# Reading the interface between a minibinder and an archaeal AsnC/Lrp protein

The starting design is a 64-residue minibinder whose two helices lie against an archaeal protein containing the ligand-binding domain of an AsnC/Lrp transcription regulator. All structures and binding outcomes here are predictions, with no experimental measurements behind them.

Target sequence: MFRPRVLEAGITKLRLVSYVLIQLAPGTTKTAAKAISKIKGVKMAHAVTGPFDVIAFVEVPDLTTLSDLILAKIQNIEGVEKTQTAIVVTPDMLTPSLPRNRKNKTSDSA

Starting binder: SDKEEIKAEIESQKELARKTTEEILKKIKKMGGKKAKRLEKEIKEIAKAYNEYLDALLEALDND

The predicted pose of the binder on its target:
């Protein structure tokens, strides 16, 4: 029985991926979107139409980091009135590191 | 197995999130006021969503 390499290649460290939806005071959207995009852990931040003004795509290692990012970073940006967070839940978060049809299993538990 | 190792890490993250959420909510409650109530609601929703995310990962592993 060969060791699967999937844990060694990428899944041994979980990540939390989310979208943070941000409602802003009038007139602050462009400046706030720029500030949000510069926060460590924020991969993209775009001004959008609809009930929220900015959507931020966030990748962090855990809930503590996400919560601090929201409470200590995003909420401190001038104009931020409300945030709402959607956690990304997809099987693909487990797939990028999985060997698909590989026969080489170099990481066995036995 | 490696599948069991991933499962163990996910369970560890669920427990850490529970403890972290309790600590964060205590800090928010000390702030008081309307902002604290709004943030308390958001943190509870994030924690719930995170738990659902981790459960979905466990289900995905069981379905591979």
């Amino acid at each position: 029985m060969f060791r699967p390499r999937v844990l060694e290649a990428g899944i041994t460290k979980l990540r939390l991926v989310s979208y943070v939806l941000i409602q802003l005071a009038p007139g602050t959207t462009k400046t706030a979107a720029k500030a949000i995009s510069k926060i460590k852990g924020v991969k993209m931040a775009h001004a959008v139409t609809g009930p929220f003004d900015v959507i931020a795509f966030v990748e962090v290692p855990d809930l503590t980091t996400l919560s601090d990012l929201i409470l200590a970073k995003i909420q401190n940006i001038e104009g931020v009135e409300k945030t709402q967070t959607a956690i990304v839940v997809t099987p693909d978060m487990l797939t990028p590191s999985l060997p698909r049809n590989r026969k080489n299993k170099t990481s066995d538990s036995a | 197995s490696d599948k069991e190792e991933i499962k163990a890490e996910i369970e560890s993250q669920k427990e850490l999130a529970r403890k972290t959420t309790e600590e964060i909510l205590k800090k928010i409650k000390k702030m008081g006021g309307k902002k604290a109530k709004r943030l308390e609601k958001e943190i509870k929703e994030i924690a719930k969503a995170y738990n659902e995310y981790l459960d979905a990962l466990l289900e995905a592993l069981d379905n591979d």

From the binder's first helix, Ile6 rests on target Leu7 and Ile11, while Ala17, Thr20, Ile24 and Ile28 follow a target helix from Leu63 to Leu71. The second helix meets that same stretch through Leu39, Ile43, Ile46 and Tyr50, and reaches a target strand, where binder Glu42 hydrogen-bonds to target Thr83 and Thr85. Each candidate changes only the binder and is compared with the running best, initially this design.

## Along the two helices

The first candidate is Glu5Leu/Ala49Tyr. Glu5 grazes target Leu7, and Ala49 sits against target Ile87. Following these changes, the binder is predicted to bind less tightly. No reliable bound arrangement emerges. A tyrosine may be too large for the alanine's space, but the two changes cannot be judged separately.

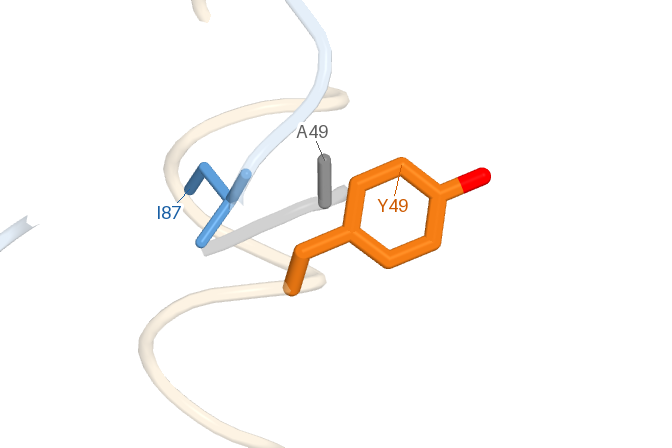
Ala49Tyr beside target Ile87, with the old side chain in gray, the new in orange and the target in blue. These views use one predicted model apiece and draw its polar contacts as dashes; some don't hold up in repeat predictions, and the text doesn't count them.

Asp2Asn/Glu42Asp alters Asp2, which has no regular partner, and Glu42, which hydrogen-bonds to target Thr83 and Thr85. This variant is expected to bind worse, and its placement is uncertain. Aspartate keeps the charge but is one carbon shorter, so it may fall short of the threonines.

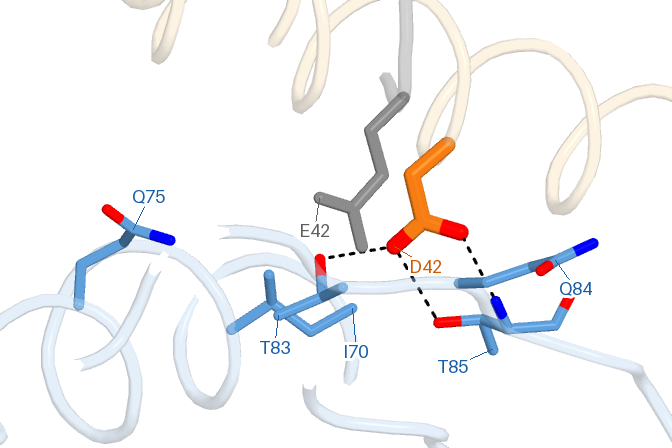
Glu42Asp with target Thr83, Gln84 and Thr85.

Asp2Tyr/Ile28Thr replaces the same free aspartate along with an isoleucine that leans on target Leu71. In the model, the pair appears to leave the binder worse at binding. Its new contacts cannot be read reliably, though a smaller, polar threonine would plausibly cover a leucine less well. The starting design remains the running best.

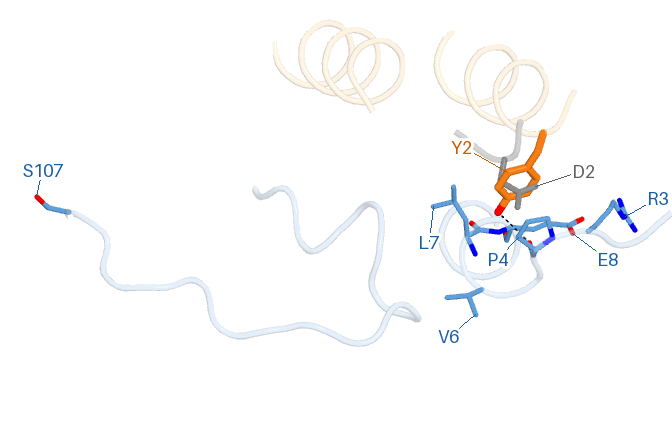
Asp2Tyr near target Arg3, Pro4, Val6 and Leu7.

## Around target Leu71 and the binder's ends

Leu39Lys changes a second-helix residue lying against target Leu71 and Gln75. Carrying it, the binder forms a predicted interaction far stronger than that of the running best, and the change is kept.

Lys39 still touches target Leu71, but also hydrogen-bonds to that residue's backbone and to target Asn76. Lysine probably suits this spot because its carbon chain can cover a nonpolar surface while its amino group reaches oxygen atoms beyond. The whole binder also shifts: Ile6 gains target Val6, and Glu9 meets target Gly10 and bonds to the backbone of target Ile11. In exchange, Ile28 eases off target Leu71, and Glu42 and Ile46 lose contacts with target Thr85.

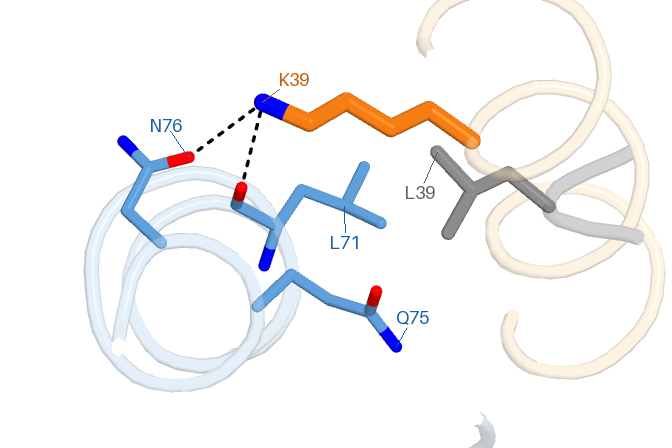
Leu39Lys with target Leu71, Gln75 and Asn76.

Ile6Tyr/Tyr53Ile exchanges residue types between the helices. Ile6 touches target Val6 and Leu7, and Tyr53 covers target Leu16 and Ile87. The prediction for this swap is strongly affinity-reducing, with no dependable placement. Composition is unchanged, which suggests that side-chain shape matters at one or both sites.

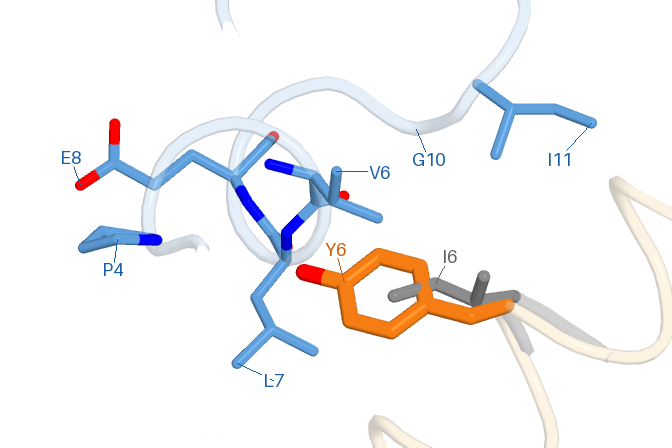
Ile6Tyr, overlaid on the earlier design's pose, near target Val6, Leu7 and Ile11.

Ala60Glu/Asp64Gln changes two residues near the binder's C-terminus, neither in lasting contact with the target. The sequence containing them binds with about unchanged tightness in the model and is not carried forward. Glu60 stays free and Gln64 reaches target Pro4, while binder Glu45 loses a hydrogen bond to target Thr85. The gain and loss may offset each other, or both may matter little.

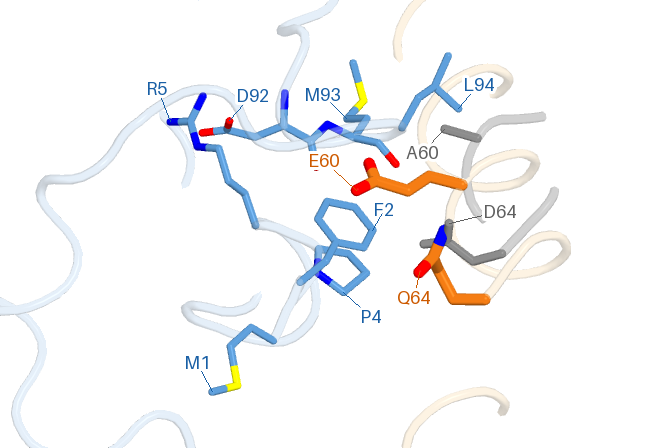
Ala60Glu/Asp64Gln with target residues including Pro4, Met93 and Leu94.

Lys39Glu/Glu42Gln alters the lysine bonded to target Leu71 and Asn76, and the glutamate bonded to target Thr83. With these changes, the binder is expected to hold the target less tightly. Gln42 keeps its bonds to target Thr83 and adds target Gln75, but Glu39 merely rests on target Leu71, and binder Ile46 and Ala49 lose packing. A likely cause is that a carboxylate cannot donate the hydrogen bonds that lysine supplies.

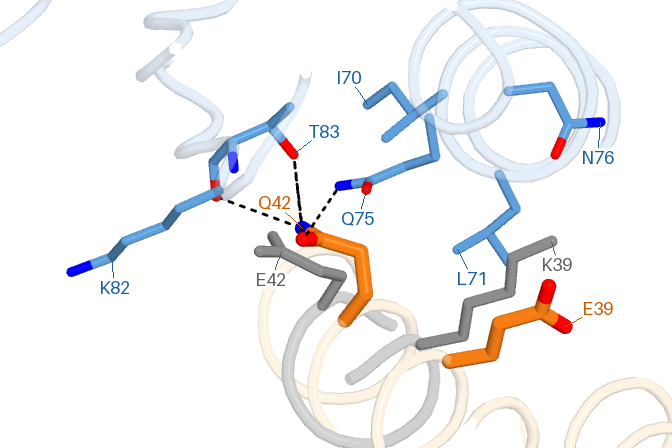
Lys39Glu/Glu42Gln among target Leu71, Gln75, Asn76 and Thr83.

Ala17Leu/Lys39Tyr replaces that same lysine and enlarges an alanine that just brushes target Leu63. The variant is predicted to bind far worse, and no trustworthy complex results. A rigid ring may be unable to reproduce lysine's bonding geometry, or Leu17 may crowd the target helix.

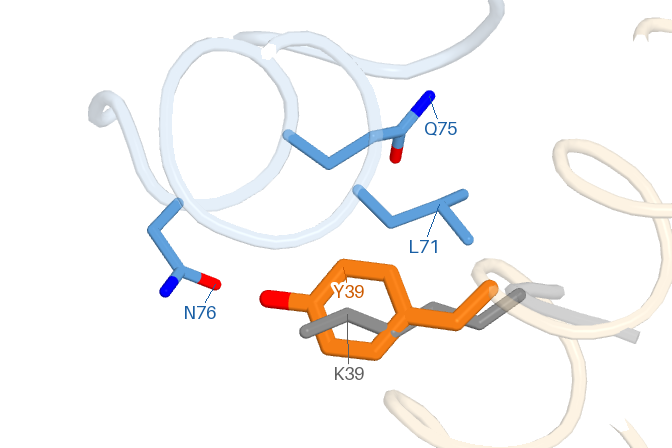
Lys39Tyr, overlaid on the earlier design's pose, beside target Leu71, Gln75 and Asn76.

## Facing the target's strands

In Glu45His/Tyr50Val, the outgoing glutamate touches target Gln84 and hydrogen-bonds to target Thr85, while the tyrosine spans target Leu16, Leu63 and Ile87. In the model, these changes appear to leave the binder much worse at binding. Its position is unresolved, but valine seems too short to bridge the hydrophobic patch under the ring. His45 may also contribute.

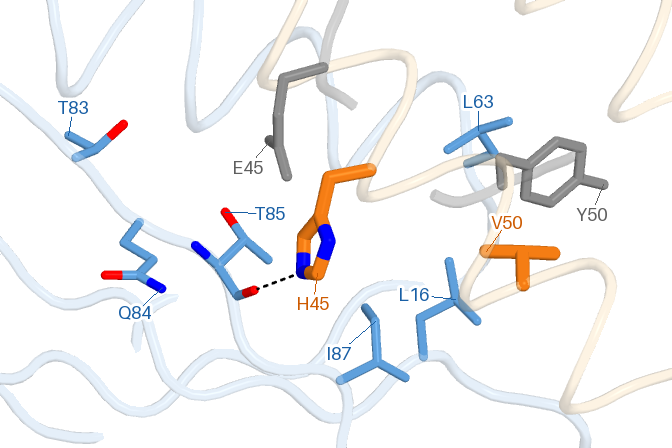
Glu45His/Tyr50Val with target Leu16, Leu63, Thr85 and Ile87.

Ile28Leu/Glu45Asn again removes the glutamate at target Thr85, along with an isoleucine that now only skims target Leu71. Carrying both, the binder has a stronger computed interaction and becomes the running best. Neither new residue holds a steady contact. Binder Glu42 gains packing on target Leu71 but loses its bond to the backbone of target Thr83, and binder Ile46 and Ala49 shed some packing. These contacts do not explain the improvement.

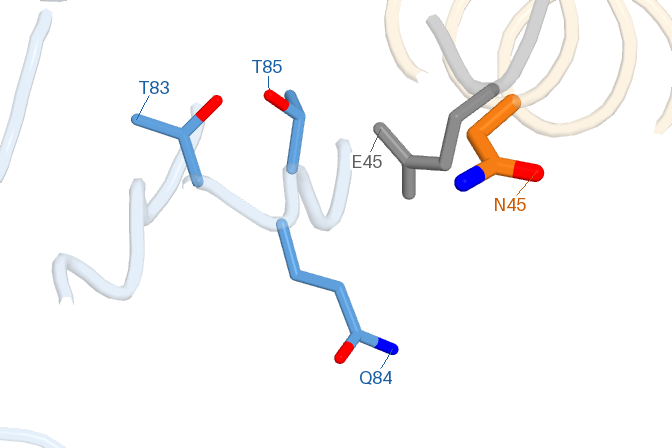
Glu45Asn opposite target Thr83, Gln84 and Thr85.

Glu9Phe/Tyr53Phe removes polar groups from both helices. Glu9 bonds to the backbone of target Ile11, and Tyr53 lies across target Leu16, Ile87, Val89 and Met93. The pair is predicted to be affinity-reducing. Phe9 touches target Ile11 without the bond, binder Ile10 and Gln13 lose their hold on that residue, and Phe53 retains only target Leu16 and Ile87. Either change could be responsible.

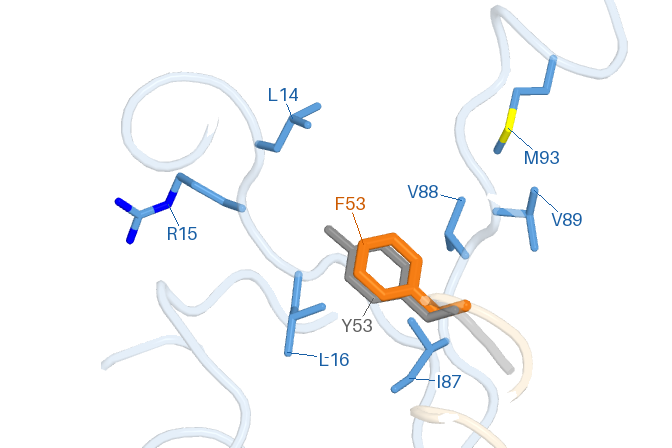
Tyr53Phe with target Leu16, Ile87, Val89 and Met93.

## Against target Ile70 and Leu71

Lys39Leu restores the original residue where lysine touches target Leu71 and Gln75 and bonds to target Asn76 and the Leu71 backbone. The sequence containing it is modelled as binding far more loosely. Leucine keeps the packing but not the hydrogen bonds. The binder shifts, returning Thr20 to target Thr64 and breaking Glu9's bond to target Ile11. This reversal supports the idea that lysine's polar tip helps set the whole binder's position.

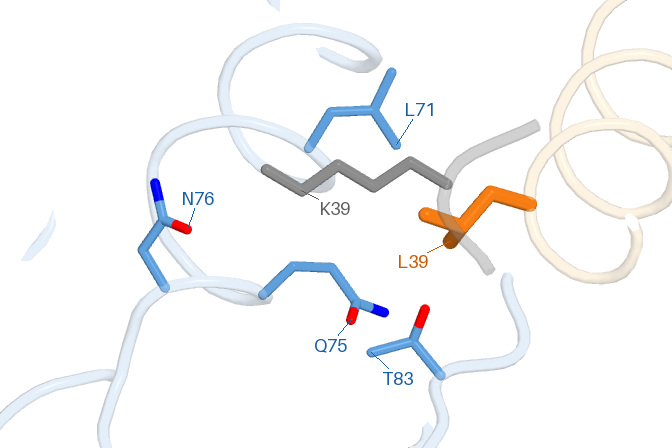
Lys39Leu beside target Leu71, Gln75 and Asn76.

Ile46Phe/Leu57Val enlarges a residue seated on target Ile70 and Thr85, and shortens one in glancing contact with target Ile11, Leu14 and Met93. Following these changes, predicted binding is much less tight. There is no credible pose to inspect, though a phenyl ring in the middle of the interface could wedge the surfaces apart.

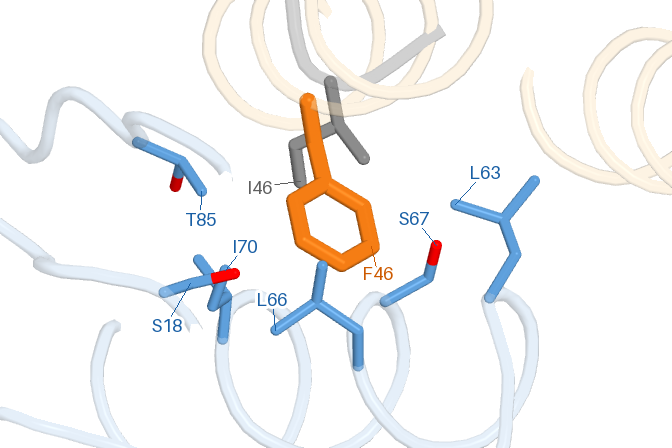
Ile46Phe, overlaid on the earlier design's pose, near target Leu63, Ile70 and Thr85.

## The target's N-terminal segment

Asp2Glu/Asp64Gln lengthens a side chain at each end of the binder. Asp2 has no stable partner, and Asp64 only just reaches target Pro96. This variant binds better in the prediction and becomes the running best. Glu2 forms a salt bridge with target Arg3, and Gln64 settles on target Pro4. Since Asp64Gln made no clear difference alongside Ala60Glu, glutamate's longer reach is a tempting explanation, but neither change is tested alone.

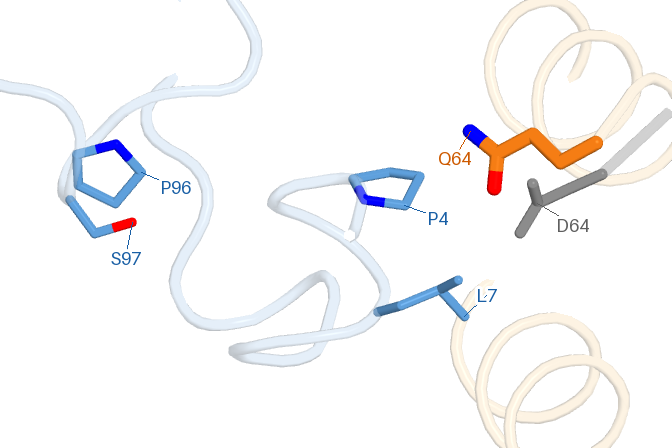
Asp64Gln with target Pro4, Leu7 and Pro96.

Glu9Met/Asn45Glu changes residues that bond to the target's backbone in the running best: Glu9 at target Ile11, and now Asn45 at target Thr85. In the model, the pair appears to make binding far worse. Met9 keeps only packing on target Ile11, Glu45 finds no lasting partner, and binder Ile6, Gln13 and Glu42 lose some packing. Giving up backbone bonds at separate sites plausibly loosens both helices.

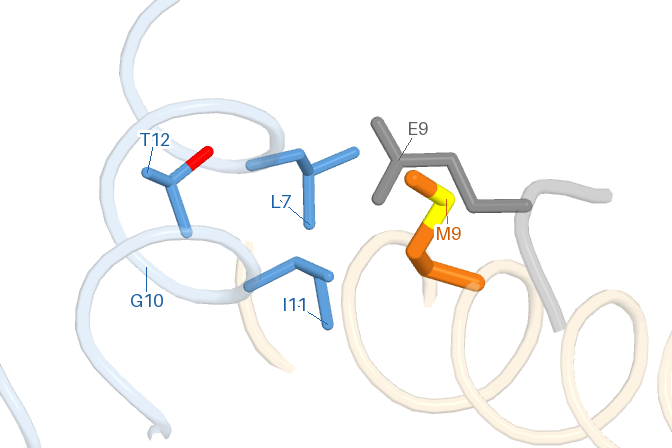
Glu9Met near target Gly10, Ile11 and Thr12.

## Hydrophobic patches and their edges

Tyr50Val, now on its own, removes the ring lying across target Leu16, Leu63 and Ile87. Its computed effect is strongly affinity-reducing, and the binder cannot be placed with confidence. Here the loss belongs to one position. Valine is hydrophobic, but probably lacks the reach to join the target's helix and strands, and it is also less favorable within a helix.

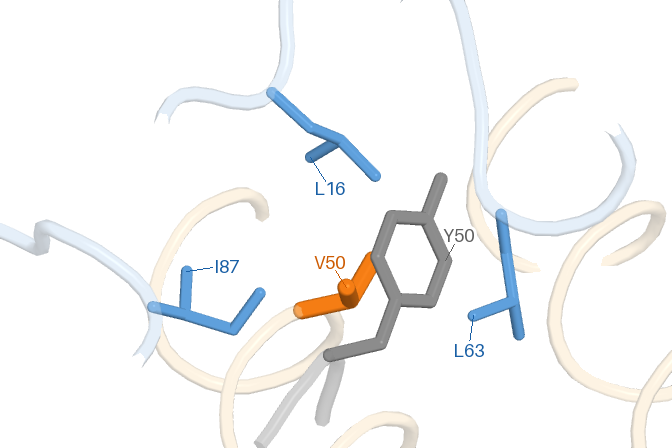
Tyr50Val among target Leu16, Leu63 and Ile87.

Ile43Val trims one carbon from a side chain resting on target Leu71. The sequence containing it is expected to bind about as tightly, and the running best keeps isoleucine. Valine maintains the same contact, so the extra carbon seems dispensable here.

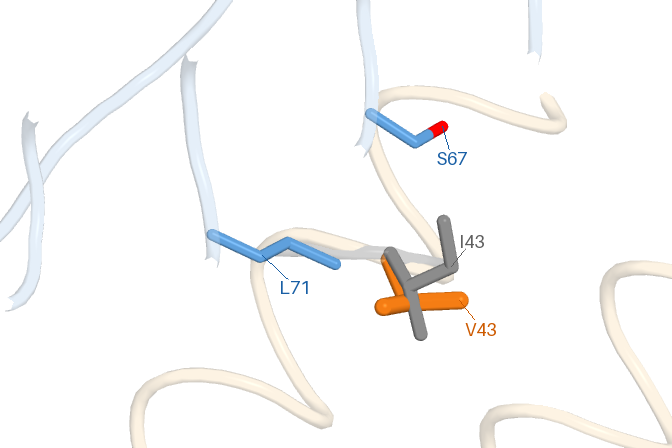
Ile43Val beside target Ser67 and Leu71.

Glu9Phe, also now alone, replaces the glutamate that lies on target Ile11 and bonds to its backbone. Following this change, the binder is predicted to bind less tightly. Phe9 touches target Thr12 instead, binder Glu2 loses its salt bridge, and binder Ile6 and Ile10 lose packing. Every replacement tried at position 9 forfeits the backbone bond, suggesting that it helps align the first helix with the target.

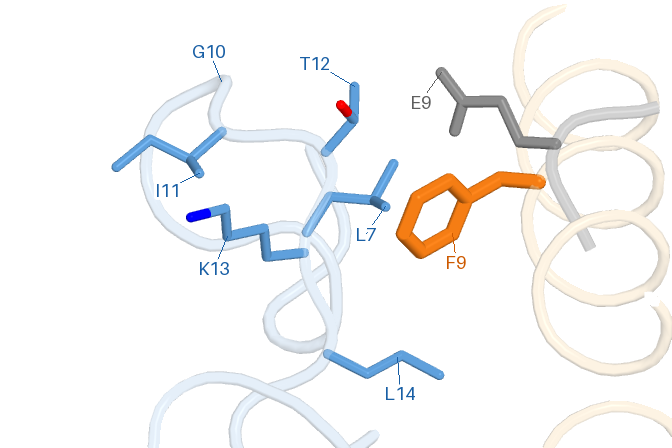
Glu9Phe with target Gly10, Ile11 and Thr12.

Ile43Tyr/Tyr53Met puts a ring where isoleucine meets target Leu71 and removes the one covering target Leu16 and Ile87. Carrying these changes, the binder forms a far weaker modelled interaction than the running best. Tyr43 touches target Ser67 and Leu71, while Met53 reaches target Ile87, Val89 and Met93 but misses Leu16. Binder Glu9 gains a bond to the backbone of target Thr12, yet binder Gln13 and Glu42 lose packing. Crowding at position 43 or the missing ring at 53 may outweigh the new contacts.

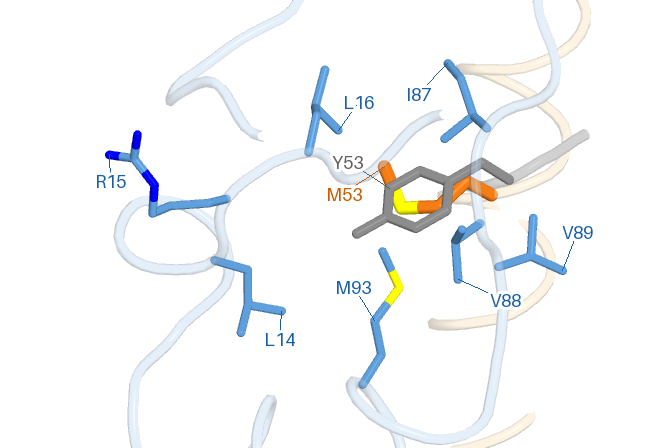
Tyr53Met with target Leu16, Ile87, Val89 and Met93.

## The whole interface

The best design overall carries Asp2Glu/Ile28Leu/Leu39Lys/Glu45Asn/Asp64Gln. It is predicted to bind far better than the starting design, with a confidently modelled interface.

Final binder: SEKEEIKAEIESQKELARKTTEEILKKLKKMGGKKAKRKEKEIKNIAKAYNEYLDALLEALDNQ

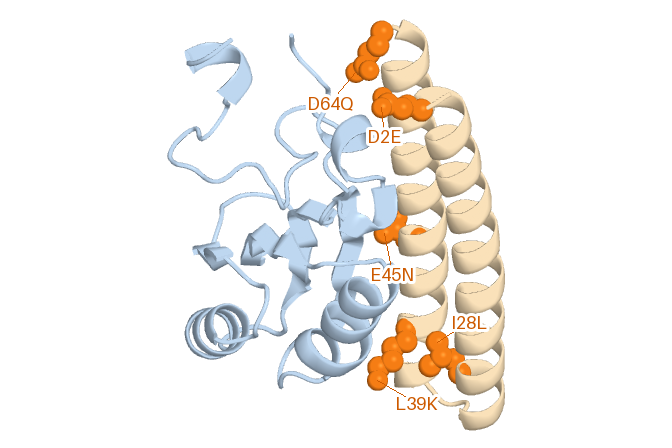
The final complex, with the target in pale blue, the binder in pale orange and side chains that differ from the start as orange spheres.

The predictions favor a hydrophobic center held in place by polar side chains that reach the target's backbone. Single changes give the clearest support to three binder residues: Lys39, donating hydrogen bonds at target Leu71 and Asn76; Glu9, bonding to target Ile11; and Tyr50, spreading its ring over target Leu16, Leu63 and Ile87. At binder position 43, isoleucine and valine serve about equally.

Paired changes give more tentative support to binder Glu42 and Asn45 along the target's threonine-bearing strand, to Ile6, Ile46, Ala49 and Tyr53 on its nonpolar surfaces, and to Glu2 and Gln64 beside target Arg3 and Pro4. They also caution against aromatic bulk at binder positions 6, 43, 46 and 49. Above all, the predictions disfavor cutting Tyr50 down to a small side chain, or trading the hydrogen bonds at positions 9 and 39 for hydrophobic contact alone.